# Designing a minibinder against a DUF5666 protein

The target was a DUF5666 domain-containing protein from Cryptosporangium.

Target sequence: MPSENLSAAPVIAIADVPVVRDRRRRGQQVELVGTIRGFDVTEGTVTIVDVQDGRRVHHELTVRLTAQATITVDGKRRVLSSLPFGQKLIVTGVLDGTVVTSGEVHALTLTGLFAV

Starting minibinder: SRMEAIIRILRRIVEAAMKEGDPHAAIAEELGREFPTERAIKEAIEASKEEAIRLQAKVDASRSDEDLRRVSLMHDAFLELKKMLRRAQQ

Predicted starting complex, target first:
Amino acid sequence: MPSENLSAAPVIAIADVPVVRDRRRRGQQVELVGTIRGFDVTEGTVTIVDVQDGRRVHHELTVRLTAQATITVDGKRRVLSSLPFGQKLIVTGVLDGTVVTSGEVHALTLTGLFAV
Amino acid sequence: SRMEAIIRILRRIVEAAMKEGDPHAAIAEELGREFPTERAIKEAIEASKEEAIRLQAKVDASRSDEDLRRVSLMHDAFLELKKMLRRAQQ
């Protein structure tokens, strides 16, 4: 495409390059809050429901933890298998479709909300 | 007792919010109506500590999405009470 940056017609972008395998926007950096429904230690995933993403609400998302992910519960470093069912999870990561890839998740328990 | 009365109010607010299109907004509105002063908010927070212990002990027994959502909305109510206290103390 000789006019690789014309906005007028545009399409564009097309670039061209028509052989494009994935036309989605780049994954979006997010901070989410959801409710822990489960986890899979083998896959390194957490399922969260009733997820608040600013003004959007997602019924269910999968959190895929990176190999070096930090996991906390009420501010204390823990492992994936200790995540508490039914409690809130704060997730920072990159959302792509229904999967958030994250290196940082923080669980808050009901009683932990009132700890001194 | 007053604490039991406040817990009943919190539970009623959550049950009503489960029926709303925007449960978070409904919870915030009703908590503001029921607990309008710093003193009332502090009392609600004290009652919430007792309810949090009970709910956390029961959460592993939850068998349905509705029950999970109910616990989740109570969690949101507790967070909102903490926010309300911070605002009242500023």

Every structure and binding outcome described here came from computation rather than experiment.

1. The predicted effect of the binder substitutions H24F+A52V on affinity was beneficial. In helix 2, H24 had hydrogen-bonded to target Q52, whereas the phenylalanine lay against target V51, Q52 and V57, a plausible home for a nonpolar ring. In helix 3, A52 had touched target L110, T111 and F114, and the valine kept only F114. The pose also shifted, so neither substitution could be credited alone. This design became the current lead.

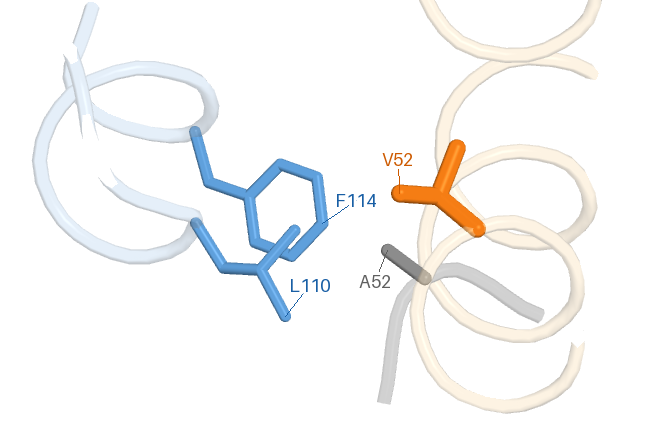
A52V near target L110 and F114, with the old binder laid onto the new pose, the old side chain gray, the new one orange and target residues blue. Only one of the repeated predictions is pictured each time, with dashes for its possible hydrogen bonds; the text follows the consensus of the predictions, so the two can differ.

2. The outcome of P23Y+R63Y was a large loss of predicted binding. Binder P23, in helix 2, had only grazed target V57, while the tyrosine rested on target D50 and V57. Binder loop position 63 touched target F85 both before and after. These contacts did not explain the loss, and the pair was dropped.

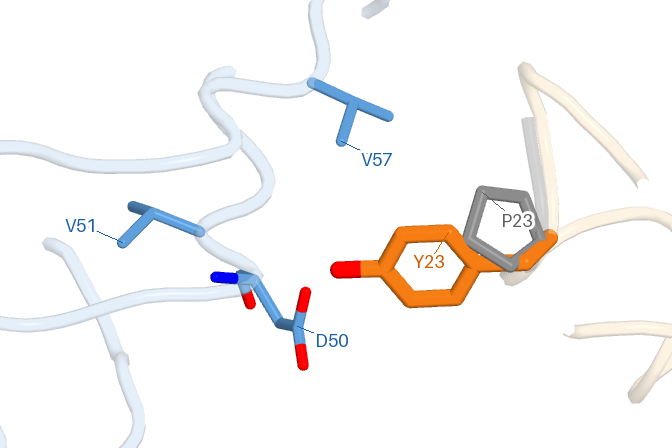
P23Y beside target D50, V51 and V57.

3. F24S+S72K, compared with the current lead, was predicted to reduce affinity sharply, and no reliable bound arrangement emerged. Serine removed the ring that had covered target V51, Q52 and V57. In helix 4, binder S72 had hydrogen-bonded to target T35, D50 and K88, in a spot that may have been too tight for lysine. Either change could have been responsible.

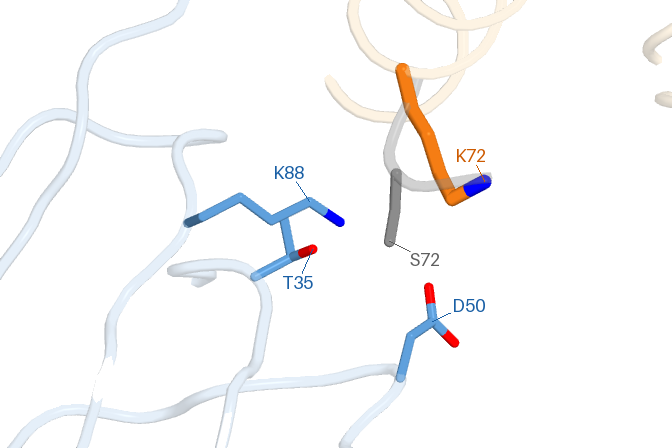
S72K with target T35, D50 and K88.

4. When S72W+H75M was made, predicted recognition of the target deteriorated severely. Tryptophan put a bulky ring in place of the small, hydrogen-bonding S72, and methionine replaced a helix 4 histidine that had leaned on target K88 and L113. The binder could not be placed with confidence, so crowding at position 72 was only a plausible explanation.

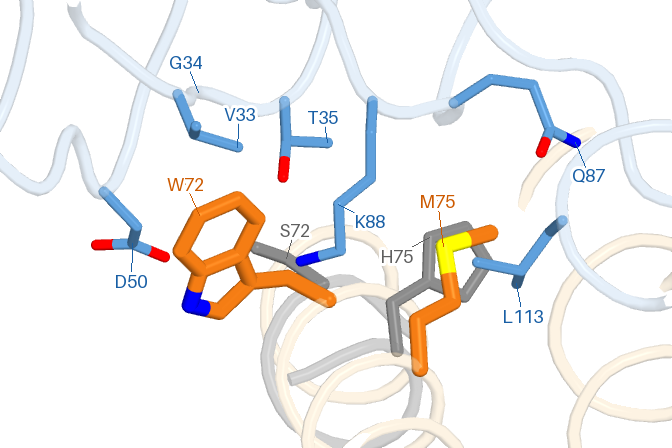
S72W+H75M among target residues including T35, D50, K88 and L113.

5. This step examined F24W+S72W, and modelled binding was greatly diminished. Both the ring beside target V51 and the serine beside target T35 gave way to larger side chains, whose contacts were too uncertain to read. Every variant that enlarged binder S72 had now fared this way, which suggested limited room there, although each carried a second substitution.

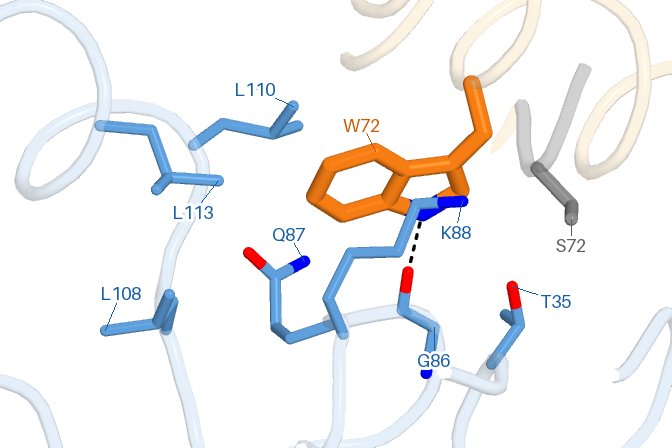
S72W with target residues including T35, G86, K88 and L110.

6. The expected effect of D60N+D76S on affinity was favorable. Binder position 60, in helix 3, remained at the fringe of target F85. In helix 4, the salt bridge from D76 to target K88 became a hydrogen bond from serine. Elsewhere, binder D22 settled against target V57 and binder F24 reached target D50. The salt bridge was apparently dispensable, though the gain could not be assigned to either substitution. Both were carried into the current lead.

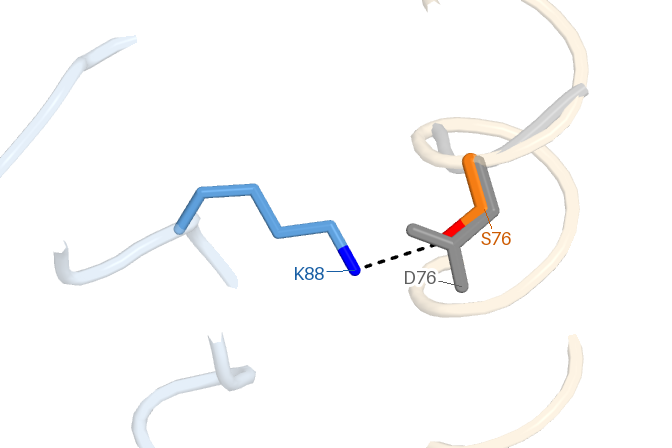
D76S next to target K88.

7. D22S+L68I resulted in a large loss of computed binding. Binder L68, in helix 4, had nestled among target T35, R37, V49 and F85, but isoleucine reached only R37. Isoleucine branches closer to the backbone and may have fitted this patch poorly despite being similarly hydrophobic. The serine at binder loop position 22 also let go of target V57, so the cause remained uncertain.

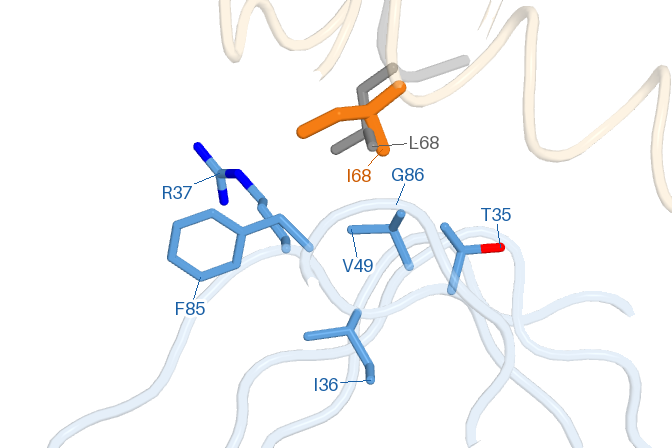
L68I facing target residues including T35, R37, V49 and F85.

8. H75Q was predicted to enhance affinity relative to the current lead. The histidine had rested against target Q87, K88 and L113. Glutamine kept the K88 and L113 contacts and hydrogen-bonded to the backbone of target G86, while binder L73 gained contact with target D50. A flexible amide may have suited this site better than a rigid ring. The gain belonged to this substitution alone, and it joined the current lead.

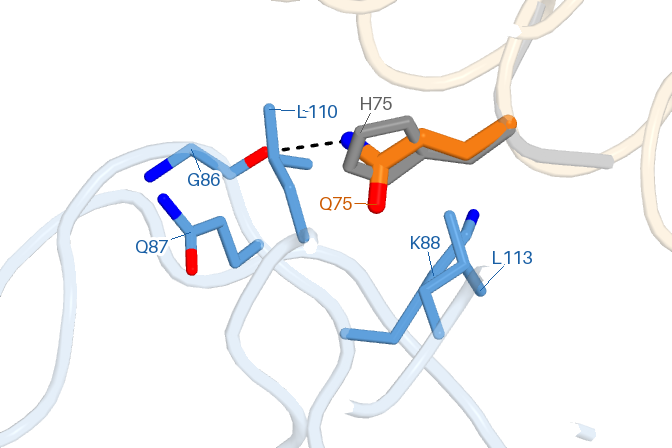
H75Q with target G86, Q87, K88, L110 and L113.

9. With K49I+K82E in place, predicted recognition continued essentially unaltered. In helix 3, isoleucine lay on target F114 as the lysine had, suggesting that the contact did not need a charge. In helix 4, K82 had hydrogen-bonded to the backbone of target V116, which glutamate merely brushed. That bond seemed to matter little, and the current lead was retained.

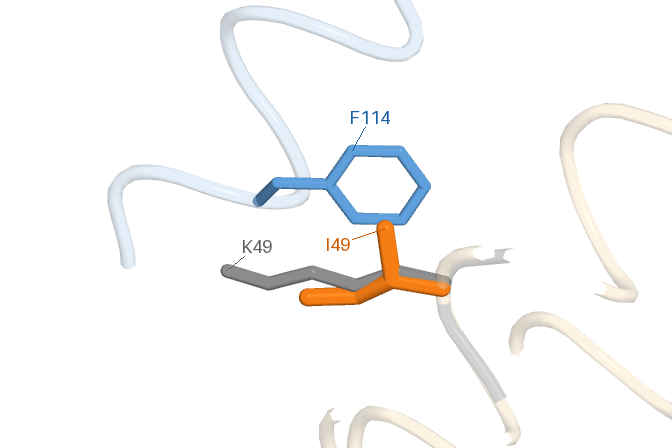
K49I beside target F114.

10. Next came S76T+L79G, and modelled binding was largely unaffected. Threonine gave up the serine's hydrogen bond to target K88, and glycine removed the helix 4 side chain that had touched target L113. Neither contact appeared essential, but the pair offered no advantage and was not kept.

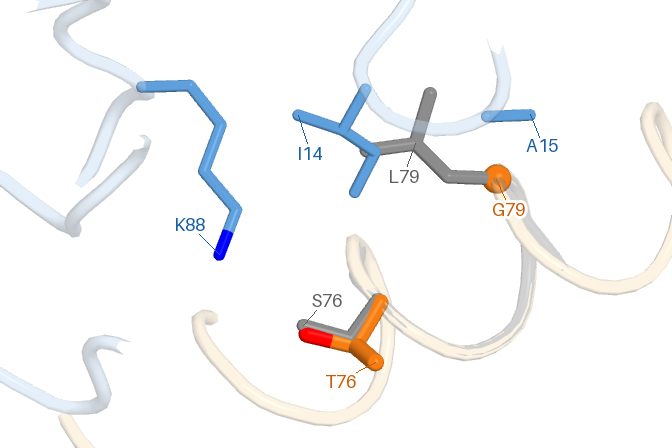
S76T+L79G with target I14, A15 and K88, the old binder laid onto the new pose.

11. The predicted effect of F24L on affinity was detrimental. Phenylalanine had spanned target D50, V51, Q52 and V57, whereas leucine reached only Q52. Binder R69 also stopped packing against target D50. Because the substitution stood alone, it suggested that hydrophobicity was not enough here and that the broad, flat ring mattered. F24 stayed.

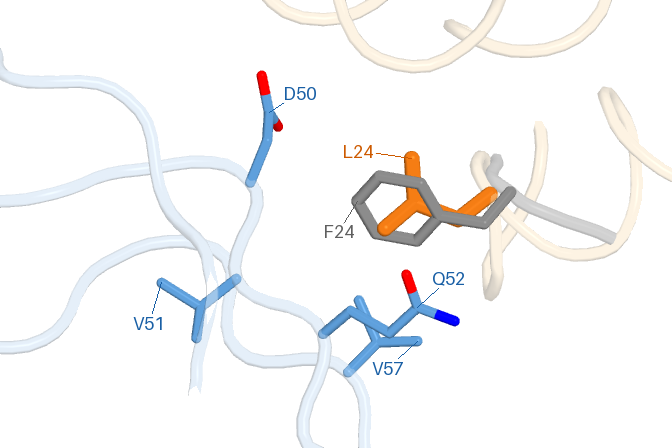
F24L against target D50, V51, Q52 and V57.

12. The outcome of D22E+Q75S was no real change in expected binding. Binder D22 had sat against target V57, while glutamate only skimmed target R55 and V57. Serine at 75 lost the hydrogen bond to target G86 and most of the contact with target K88 and L113. The thinner contacts carried no evident cost, and the current lead stood.

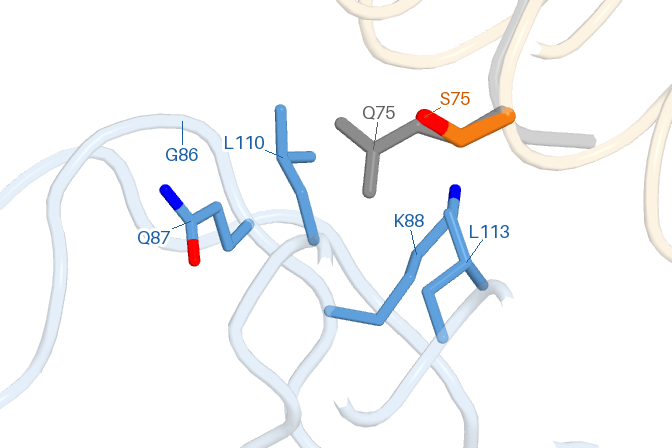
Q75S near target G86, Q87, K88, L110 and L113.

13. E38K+R39E, set against the current lead, was predicted to preserve affinity. These substitutions reversed neighboring charges in helix 3, at positions with no lasting target contact before or after. That probably explained the indifference, and they were not carried forward.

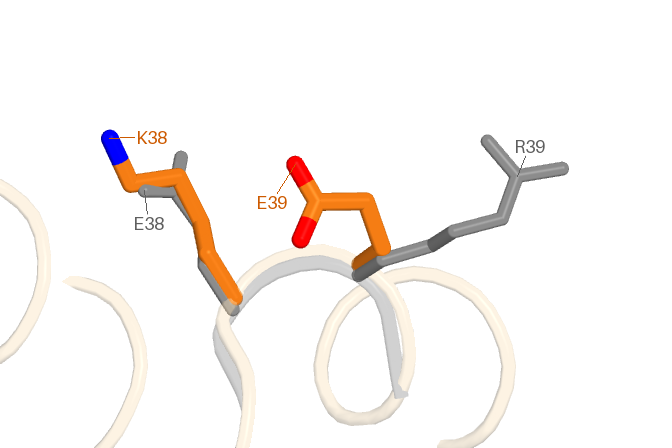
E38K+R39E, with no target residue close enough to be drawn.

14. When Q75S was made alone, predicted recognition stayed about the same. Again the hydrogen bond to target G86 disappeared, and serine scarcely reached target K88 and L113. This put step 8 in a different light: its benefit may have come more from removing histidine than from adding that bond. The current lead kept Q75.

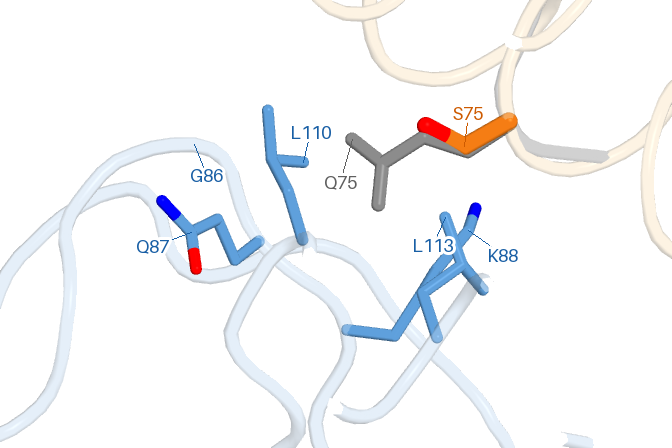
Q75S with target residues including G86, K88 and L113.

15. This step tested A16E+F24L, and computed binding was diminished. Binder position 16, in helix 1, had no stable contact with the target as either residue. Leucine at 24 once more held target Q52 while losing target D50, V51 and V57. Given step 11, the missing ring was probably enough to explain the decline.

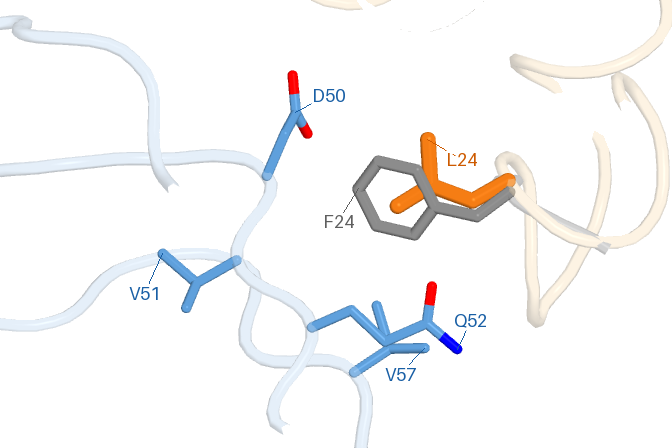
F24L beside target D50, V51, Q52 and V57.

16. The modelled effect of R63V+F78Y on affinity was unfavorable. In helix 4, tyrosine kept the phenylalanine's contacts with target L113 and F114 and added a hydrogen bond to the F114 backbone. Valine at 63 still touched target F85. However, binder Q56, L68 and R69 lost their packing against target G86, V49 and D50, respectively. Those losses may have outweighed the new bond, whichever substitution caused them.

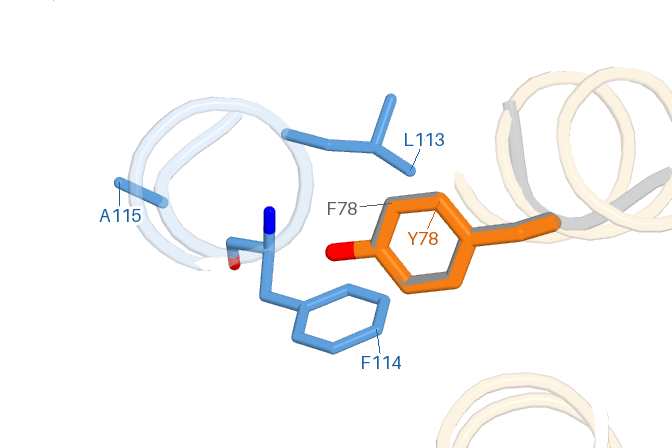
F78Y with target L113, F114 and A115.

17. D22R+F78K produced a large loss of predicted binding and left no trustworthy model of the complex. Arginine reversed the charge of the binder residue beside target V57, and lysine replaced the ring that had rested on target L113 and F114. Burying a charge against such nonpolar side chains is usually costly, which made F78K a reasonable suspect, though it was not tested alone.

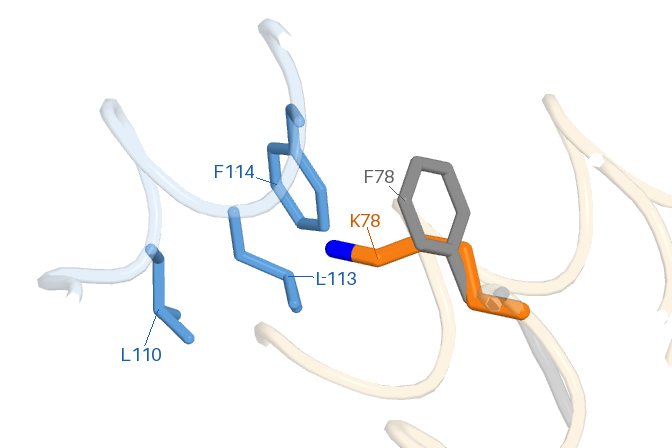
F78K near target L110, L113 and F114, with the variant laid onto the earlier design's pose.

18. K49W was predicted to leave affinity about level with the current lead. Lysine had touched only target F114, while tryptophan also reached target L110 and L113. Meanwhile, binder V52 lost target L110 and F114, and binder I53 lost F114 too. The large ring seemed to take over its neighbors' role without adding to it, and it was not adopted.

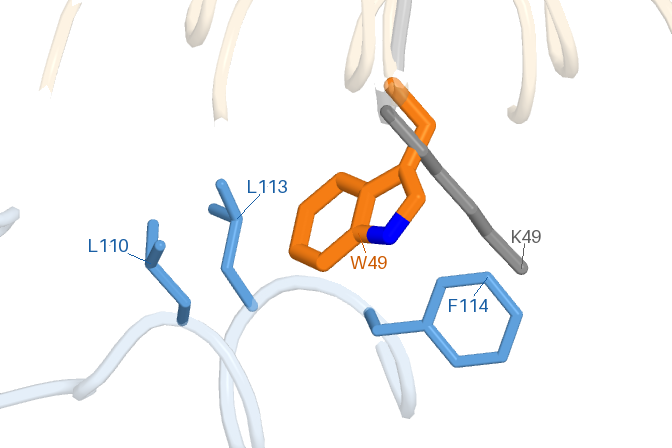
K49W against target L110, L113 and F114.

19. Once R63I+L79E was made, predicted recognition deteriorated steeply. Binder positions 63 and 79 still touched target F85 and L113, respectively, but the same packing by binder Q56, L68 and R69 vanished as in step 16. Since glycine had been tolerated at 79, a charge beside target L113 may have been worse than an empty space. Losing R63 was another candidate, as every pair that replaced it had fared worse.

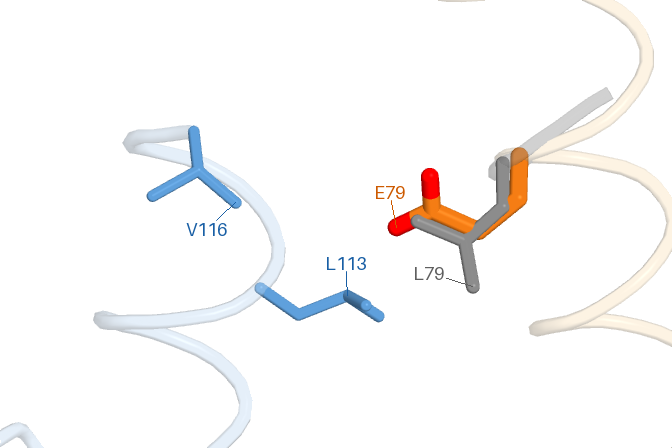
L79E beside target L113 and V116.

The best design overall came from step 8 and carried H24F+A52V+D60N+H75Q+D76S. It was predicted to bind far better than the starting design, with a confidently modelled interface.

Final minibinder: SRMEAIIRILRRIVEAAMKEGDPFAAIAEELGREFPTERAIKEAIEASKEEVIRLQAKVNASRSDEDLRRVSLMQSAFLELKKMLRRAQQ

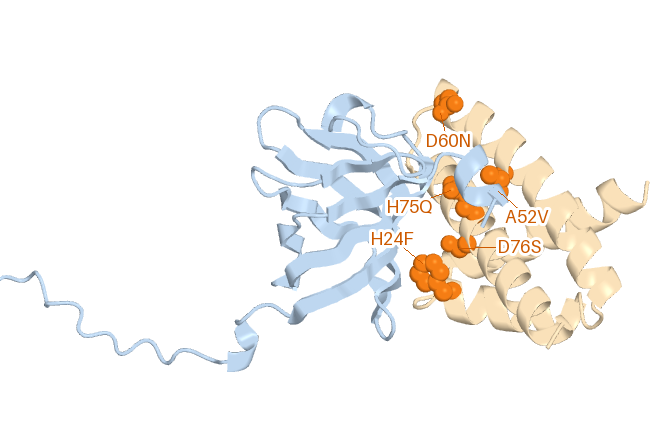
The whole final complex, with the target pale blue, the binder pale orange and the side chains that differ from the start as orange spheres.

Taken together, the predictions favored a binder that covered the target's nonpolar patches with well-fitted side chains. The clearest case was phenylalanine at binder position 24, spread across target D50, V51, Q52 and V57. Binder L68 met target R37, V49 and F85, with binder V59 and R63 also on F85. Binder V52, I53 and F78 shared the patch formed by target L110, L113 and F114.

Among polar positions, the predictions favored a small serine at binder 72, hydrogen-bonded to target T35, D50 and K88, and glutamine over histidine at 75, where serine did about as well. Binder D65 and R69 formed salt bridges with target R37 and D50, though neither was varied. Binder positions 49, 76 and 82 tolerated the changes tried, as did 38 and 39 away from the interface.

The predictions argued directly against leucine at binder position 24. With less certainty, because the substitutions came in pairs, they also disfavored bulk at 72, isoleucine at 68, lysine or tyrosine at 78, glutamate at 79 and replacing R63. On this target, an extra contact or hydrogen bond was not enough by itself to signal better predicted binding.